Our target was a U-box domain-containing protein from Streblomastix strix, possibly just one domain of it. The site was a mostly helical surface, with methionines and valines lying beside a cluster of acidic side chains.

The target sequence: MDPTREECERLQLLCGATHMIMVRPFKAPNGKYYDFINIQNYLGSKNSKAPDGSKLSMRDLKLDEDKQMEIQVFVMEHPNHPLIPKDYHEQMARLMK

The starting design, a 66-residue minibinder: SSDETEEERRAKLARIRRHMRRSYSRLRRLVRRKAGPGDTEEEIERDLRKMLRKLFRFLKRVLFGA

Computed backbone of the complex, before any changes:
């Protein structure tokens, strides 16, 4: 009984670039969330713009550690959720250094 | 060797304990936000202990269970 994509969107668990559950959720000034690696790669194409068309640079992004904990709890409770990145555990292991 | 494996196990457990210590305040805040206005401090503390046990088991799967 996994939450739907719509529920994950309502809970703000999904990256605005990949639409997958985030590992390192960074918050933009307009309140949208992006996973760090994915938005870093996106902006690295010299796009200057977020996927939603707004102006964005990496320095405008802040890690939201409360959201990060919320996502960890969500993954704990729904370990087979289809929107969890397949390398979630590998990335978590690196964060636990 | 078994000595190297034991050292690796201790290091992984230390990483888990460190992550749990760093996460405690945020996890407590999350549990409190999910609590109803009528929940007692004792109920909130029980829920927090339960969540800490779940987090510990999850982190063990992350570092040992694959």
């Amino acid at each position: 009984m996994d939450p739907t994509r719509e529920e994950c969107e309502r809970l703000q668990l999904l990256c605005g670039a990949t639409h997958m559950i985030m590992v390192r959720p960074f918050k933009a000034p307009n309140g949208k969330y992006y996973d760090f690696i994915n938005i870093q790669n996106y902006l690295g194409s010299k796009n200057s713009k977020a996927p939603d068309g707004s102006k964005l640079s990496m320095r405008d992004l802040k890690l939201d550690e409360d959201k990060q904990m919320e996502i960890q709890v969500f993954v704990m409770e729904h370990p087979n959720h289809p929107l969890i990145p397949k390398d979630y555990h590998e990335q978590m292991a690196r964060l636990m250094k | 060797s078994s000595d190297e494996t034991e050292e690796e196990r201790r290091a992984k457990l230390a990483r888990i304990r460190r992550h749990m210590r760093r996460s405690y305040s945020r996890l407590r805040r999350l549990v409190r936000r999910k609590a109803g206005p009528g929940d007692t401090e004792e109920e909130i503390e029980r829920d927090l202990r339960k969540m800490l046990r779940k987090l510990f088991r999850f982190l063990k799967r992350v570092l040992f269970g694959a």

Every structure and every effect on binding here came from computation, not measurement.

The binder met the target with two helices. The first ran from the target's Ala93 and Met96, past Gln72 and Met69, to the acidic Glu65, Asp66 and Glu70. The second lay across Val73, Val75 and Met76 and reached the stretch from Tyr88 to Met96. Each variant was built on, and compared with, the best design so far, which we'll call the current lead.

The first substitution was Phe58Met, on the binder's second helix, where phenylalanine touched the target's Val75, Met76, Tyr88 and His89. With it engineered in, the target was predicted to find the binder a looser partner. Methionine reached only Val75 and Met76, so a slim, flexible chain probably covered this patch less well than a ring. Phe58 stayed.

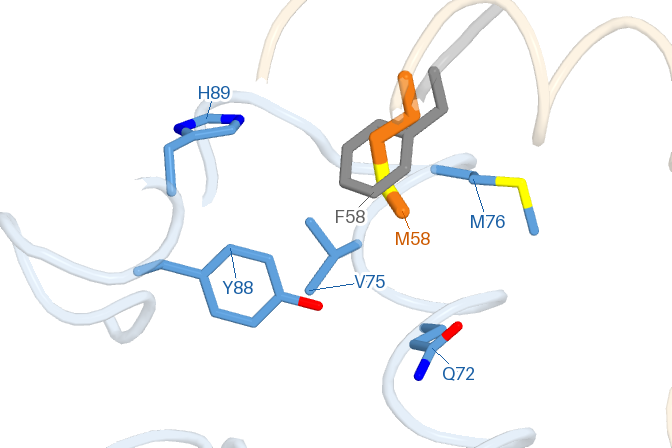
Phe58Met, with the old side chain in gray, the new one in orange, and target residues including Val75, Met76, Tyr88 and His89 in blue. Throughout, dashed lines are the polar contacts of just the one model drawn; the description keeps to bonds found in a majority of the models.

On the first helix came His19Tyr. The histidine hydrogen-bonded to the target's Gln72 and rested against Met96. The modeled complex suggested tighter binding, and this became the current lead. Tyrosine kept both interactions and added packing against Gln72 and Met92, while the binder's Leu30 picked up target Met69. The larger ring plausibly filled more space without giving up the polar link.

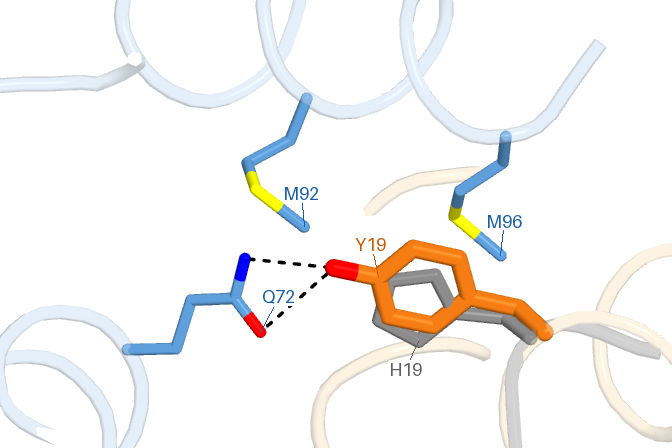
His19Tyr beside the target's Gln72, Met92 and Met96.

Arg26Pro/Leu59Phe changed both helices. Arg26 lay against the target's Glu65, Asp66 and Met69, forming a salt bridge with Glu65, and Leu59 touched Met96. Once the pair was introduced, the predicted interaction strengthened, and both joined Tyr19 in the current lead. Proline retained only Met69, while phenylalanine spanned Met92 and Met96. Neighboring contacts shifted too, with the binder's Tyr19 trading Met92 for Leu95 and its Leu55 trading Met76 for Met69. Aromatic packing on methionines may have outweighed the lost salt bridge and proline's usual cost to a helix, but neither substitution could be credited alone.

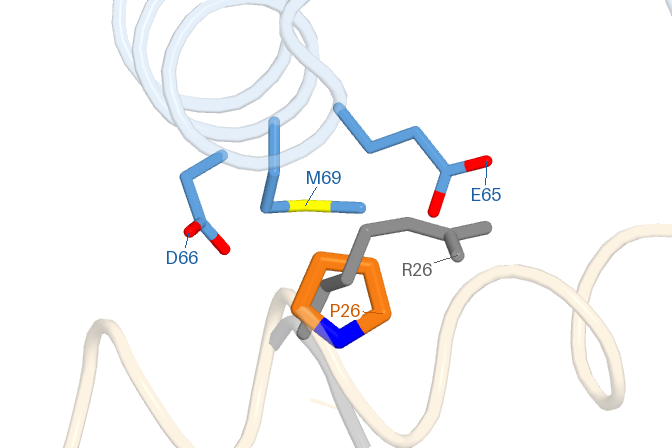
Arg26Pro beside the target's Glu65, Asp66 and Met69.

Tyr19His then restored the original residue where tyrosine now bonded to the target's Gln72 and touched Leu95 and Met96. The target was expected to find this an essentially unchanged partner, so Tyr19 remained. Histidine made the same contacts, suggesting that tyrosine's earlier advantage depended on its surroundings.

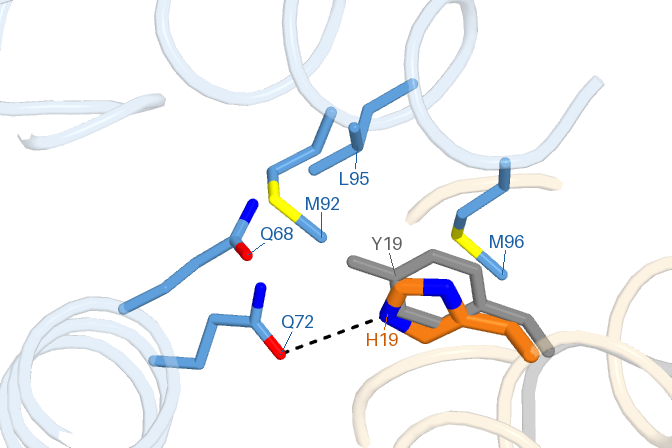
Tyr19His among target residues including Gln72, Leu95 and Met96.

Lys54Arg replaced a second-helix lysine that leaned on the target's Met76. The modeled complex suggested no real change in binding, and the current lead stood. Arginine kept Met76 and added a salt bridge to Glu77. Such pairs often gain little at a surface, where water competes for both charges, and that may have applied here.

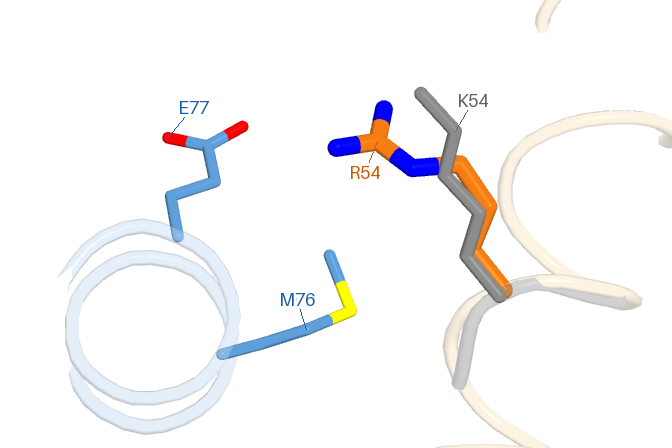
Lys54Arg with the target's Met76 and Glu77.

Lys34Arg made the same swap on the first helix, at a lysine with no lasting target contact. Once it was introduced, the computed interaction persisted much as before, and Lys34 was retained. This arginine also paired with the target's Glu77, so reaching that charge from either helix seemed to offer little.

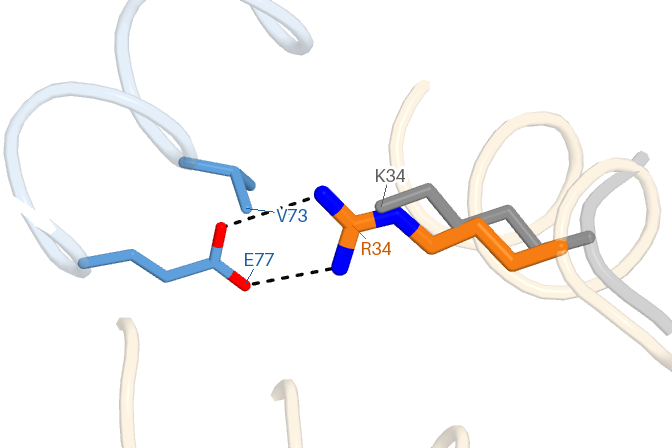
Lys34Arg with the target's Val73 and Glu77.

Next was Phe59Ile, at the ring spanning the target's Met92 and Met96. The target was predicted to find this variant a looser partner, and it was set aside. Isoleucine touched only Met96, and amid other shifts the binder's Ile16 lost Met96 and its Lys54 lost Met76. A shorter, branched side chain apparently could not bridge the methionines as the ring had.

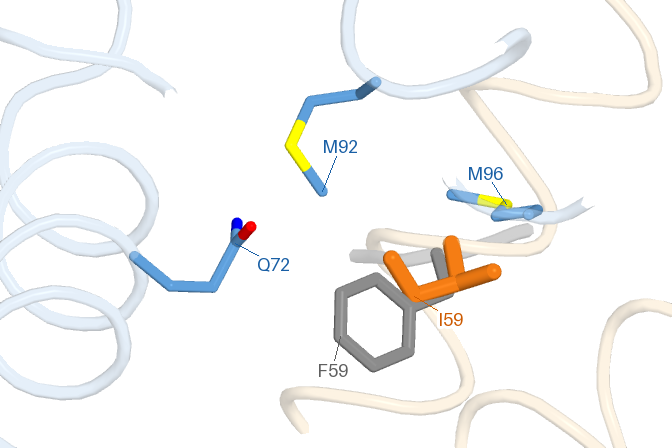
Phe59Ile near the target's Gln72, Met92 and Met96.

Arg15Ile/Arg17Glu altered two first-helix arginines. Arg15 hydrogen-bonded to the backbone of the target's Ala93, while Arg17 had no regular partner on the target. The modeled complex suggested looser binding than for the current lead. Ile15 settled against Met96 and Lys97, Glu17 made no stable contact, and the binder's Tyr19 exchanged its Gln72 hydrogen bond for one to the Leu95 backbone. Either substitution could have been responsible, and neither was kept.

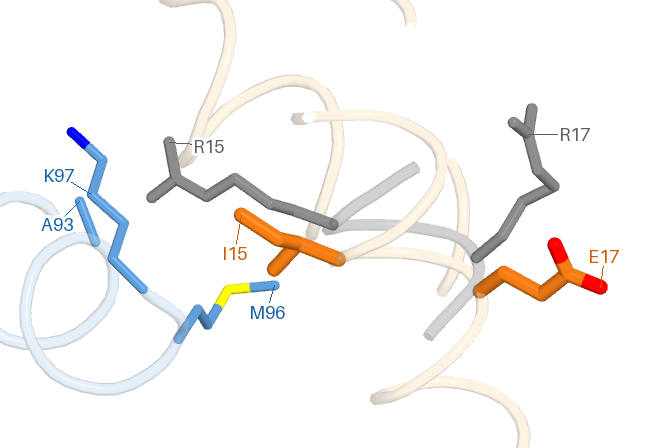
Arg15Ile/Arg17Glu with the target's Ala93, Met96 and Lys97.

Lys34Arg/Ala66Gln combined a first-helix position with the binder's terminal loop residue, neither of which consistently touched the target. Once both were introduced, the predicted interaction stayed about level, leaving the current lead in place. Arg34 again formed its salt bridge with target Glu77, and Gln66 found no steady partner, consistent with both being peripheral.

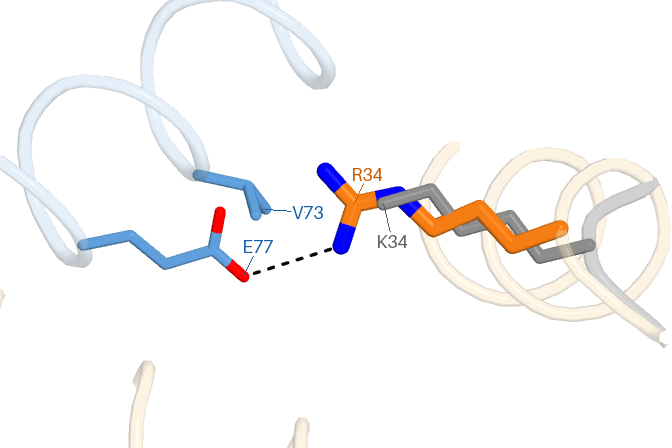
Lys34Arg, from the paired variant, near the target's Val73 and Glu77.

Leu27Arg changed a first-helix leucine that sat against the target's Met69. With this engineered in, the target was predicted to find the binder a far looser partner, and Leu27 stayed. The binder could no longer be placed reliably, so there were no new contacts to read. A likely explanation was the cost of pushing a charge into a hydrophobic contact.

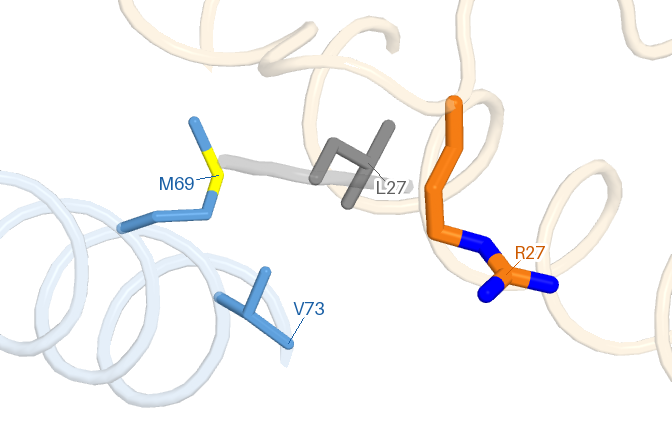
Leu27Arg laid onto the earlier design's pose, beside the target's Met69 and Val73.

In Arg15Trp/Phe58Tyr, the outgoing arginine bonded to the target's Ala93 backbone, and the phenylalanine covered Val75 and Met76. The modeled complex suggested that the pair loosened binding, so it was dropped. Trp15 lay on Leu95 and Met96, while Tyr58 touched Gln72, Met76 and His89, hydrogen-bonding to the last but leaving Val75. The binder's Ile16 lost Met96, and its Tyr19 lost Leu95 and the Gln72 bond. The new contacts may have displaced more useful ones, though the blame could not be divided.

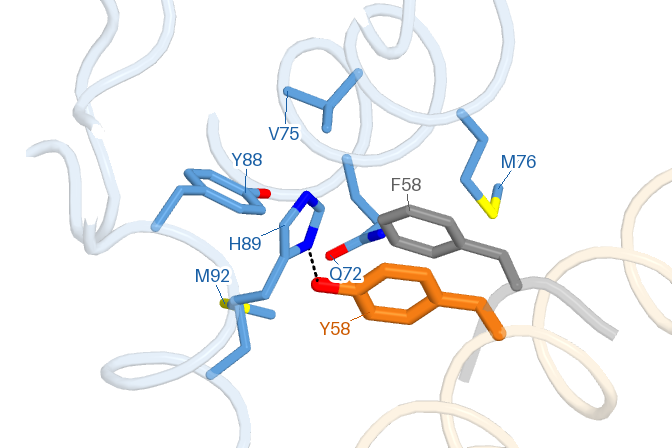
Phe58Tyr among target residues including Gln72, Val75, Met76 and His89.

Arg15Ile then came alone, replacing that same hydrogen-bond donor to target Ala93. Once it was introduced, the computed interaction was essentially unaltered, and the current lead kept Arg15. Isoleucine again met Met96 and Lys97, perhaps offsetting the lost bond, and this time the binder's Tyr19 held on to Gln72. That implicated Arg17Glu, at least alongside Ile15, in the earlier loss, although no direct contact explained it.

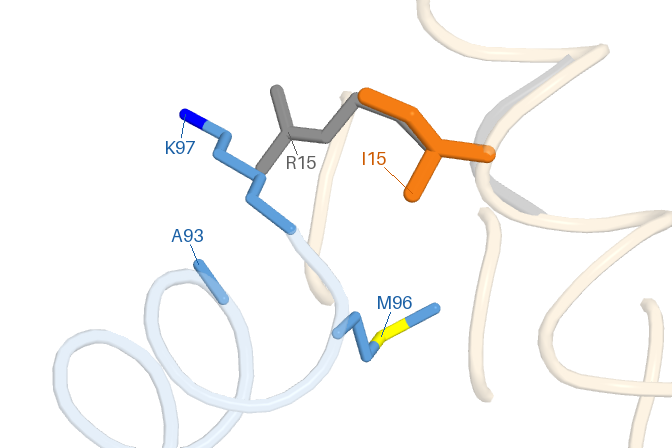
Arg15Ile beside the target's Ala93, Met96 and Lys97.

Pro26Ala/Leu55Asp changed two residues that touched the target's Met69 from different helices. The target was expected to find this a much looser partner, and the pair was discarded. No trustworthy arrangement of the complex emerged. Since alanine generally suits a helix, burying aspartate's charge was the likelier cause, but the two were not separated.

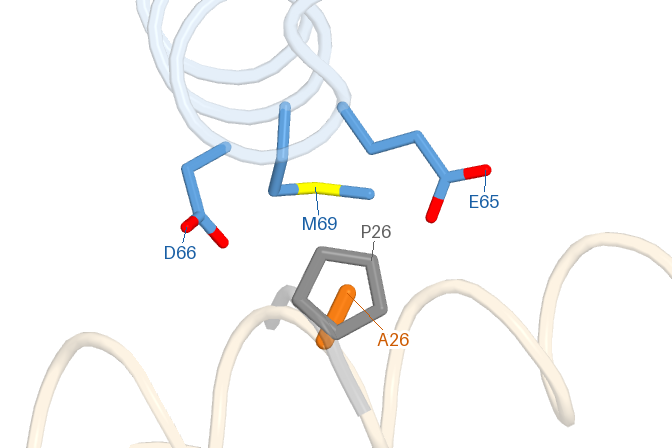
Pro26Ala overlaid on the earlier design's pose, with the target's Glu65, Asp66 and Met69.

Val62Ile enlarged a second-helix valine nestled among the target's His89, Met92, Ala93 and Met96. The modeled complex suggested about the same binding, so Val62 remained. Isoleucine kept all those neighbors except Met96. There seemed to be room for an extra carbon, but no reward for it.

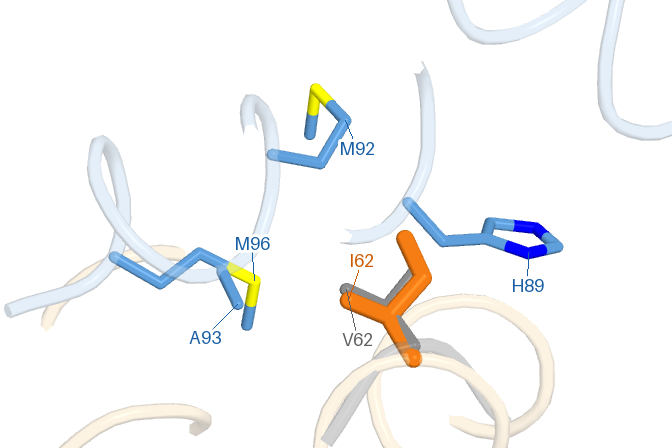
Val62Ile among the target's His89, Met92, Ala93 and Met96.

Leu27Phe/Lys54Arg involved the leucine on target Met69 and the lysine on target Met76. Once both were introduced, the predicted interaction weakened, and the current lead stood. Phe27 reached Val73 as well as Met69, and Arg54 stayed on Met76. Elsewhere, the binder's Arg33 lost a salt bridge to Glu70, its Tyr19 lost Leu95 and its Val62 lost Met96. Because Lys54Arg alone had been neutral, the bulky ring was the probable cause, perhaps by nudging the helices out of position.

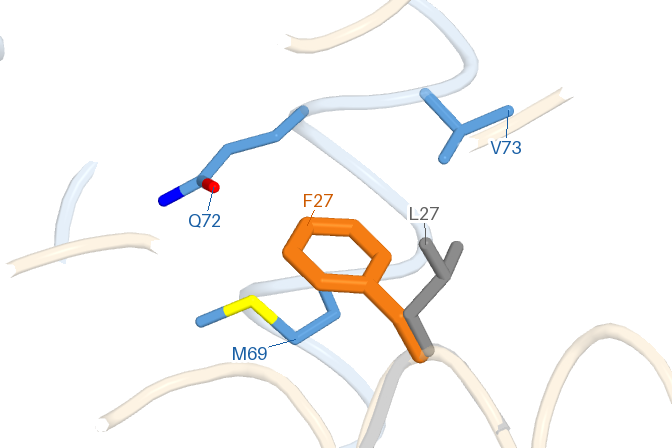
Leu27Phe near the target's Met69, Gln72 and Val73.

Leu27Gln put an uncharged amide in place of that leucine on target Met69. The target was predicted to find this a far looser partner, and it was not kept. As with arginine, the binding geometry was too uncertain to interpret. Glutamine is close to leucine in size, which suggested that polarity was enough to disrupt this position.

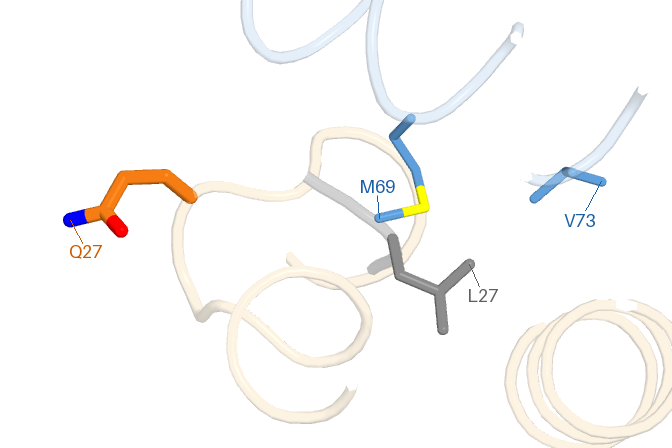
Leu27Gln superimposed on the earlier design's pose, beside the target's Met69 and Val73.

Leu27Met/Phe59Gln replaced the leucine on target Met69 and the ring across Met92 and Met96. The modeled complex suggested looser binding, and the current lead was retained. Met27 touched Met69 and Val73, while Gln59 kept Met96 and hydrogen-bonded to Gln72 but lost Met92. The binder's Ile16 and Lys54 lost their contacts, as with Phe59Ile. That resemblance pointed toward the missing ring, without clearing Met27.

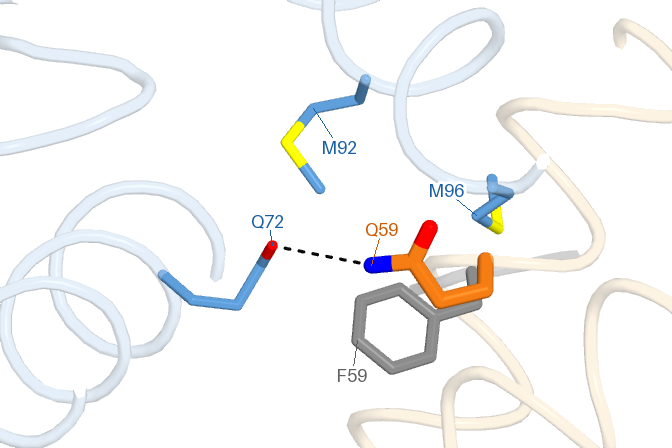
Phe59Gln with the target's Gln72, Met92 and Met96.

The best design overall was therefore His19Tyr/Arg26Pro/Leu59Phe, which had a confidently modeled interface and was predicted to bind better than the start.

Its sequence: SSDETEEERRAKLARIRRYMRRSYSPLRRLVRRKAGPGDTEEEIERDLRKMLRKLFRFFKRVLFGA

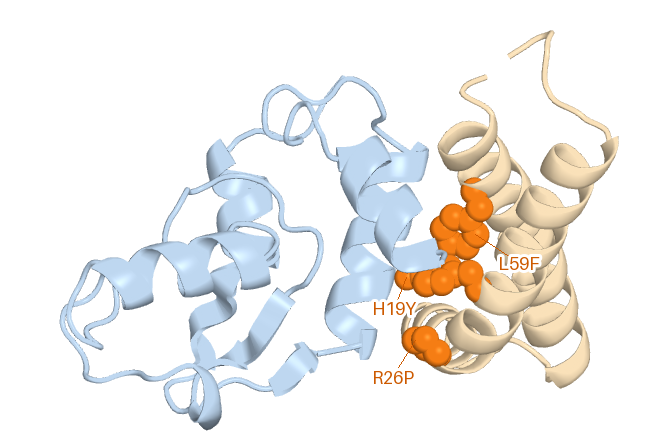
The whole final complex, with the target in pale blue, the binder in pale orange and the side chains that differ from the start as orange spheres.

So what did this target want from a binder? Above all, the predictions favored well-fitted hydrophobic side chains against its methionines. At target Met69, that meant leucines at binder positions 27 and 55: every variant with a polar or charged residue at either fared far worse, and those with phenylalanine or methionine at 27 also fell short. They favored phenylalanine at 59, across Met92 and Met96, and at 58, over Val75 and Met76, with valine or isoleucine at 62.

At binder position 19, they favored a ring able to hydrogen-bond to target Gln72, with tyrosine ahead at first and histidine comparable later. Pro26 was accommodated, though never shown to help alone, and position 15 accepted arginine or isoleucine. Extra salt bridges to target Glu77 brought no predicted gain. The things to avoid, by these predictions, were polar side chains in the hydrophobic center, removal of either phenylalanine ring, and possibly glutamate at position 17.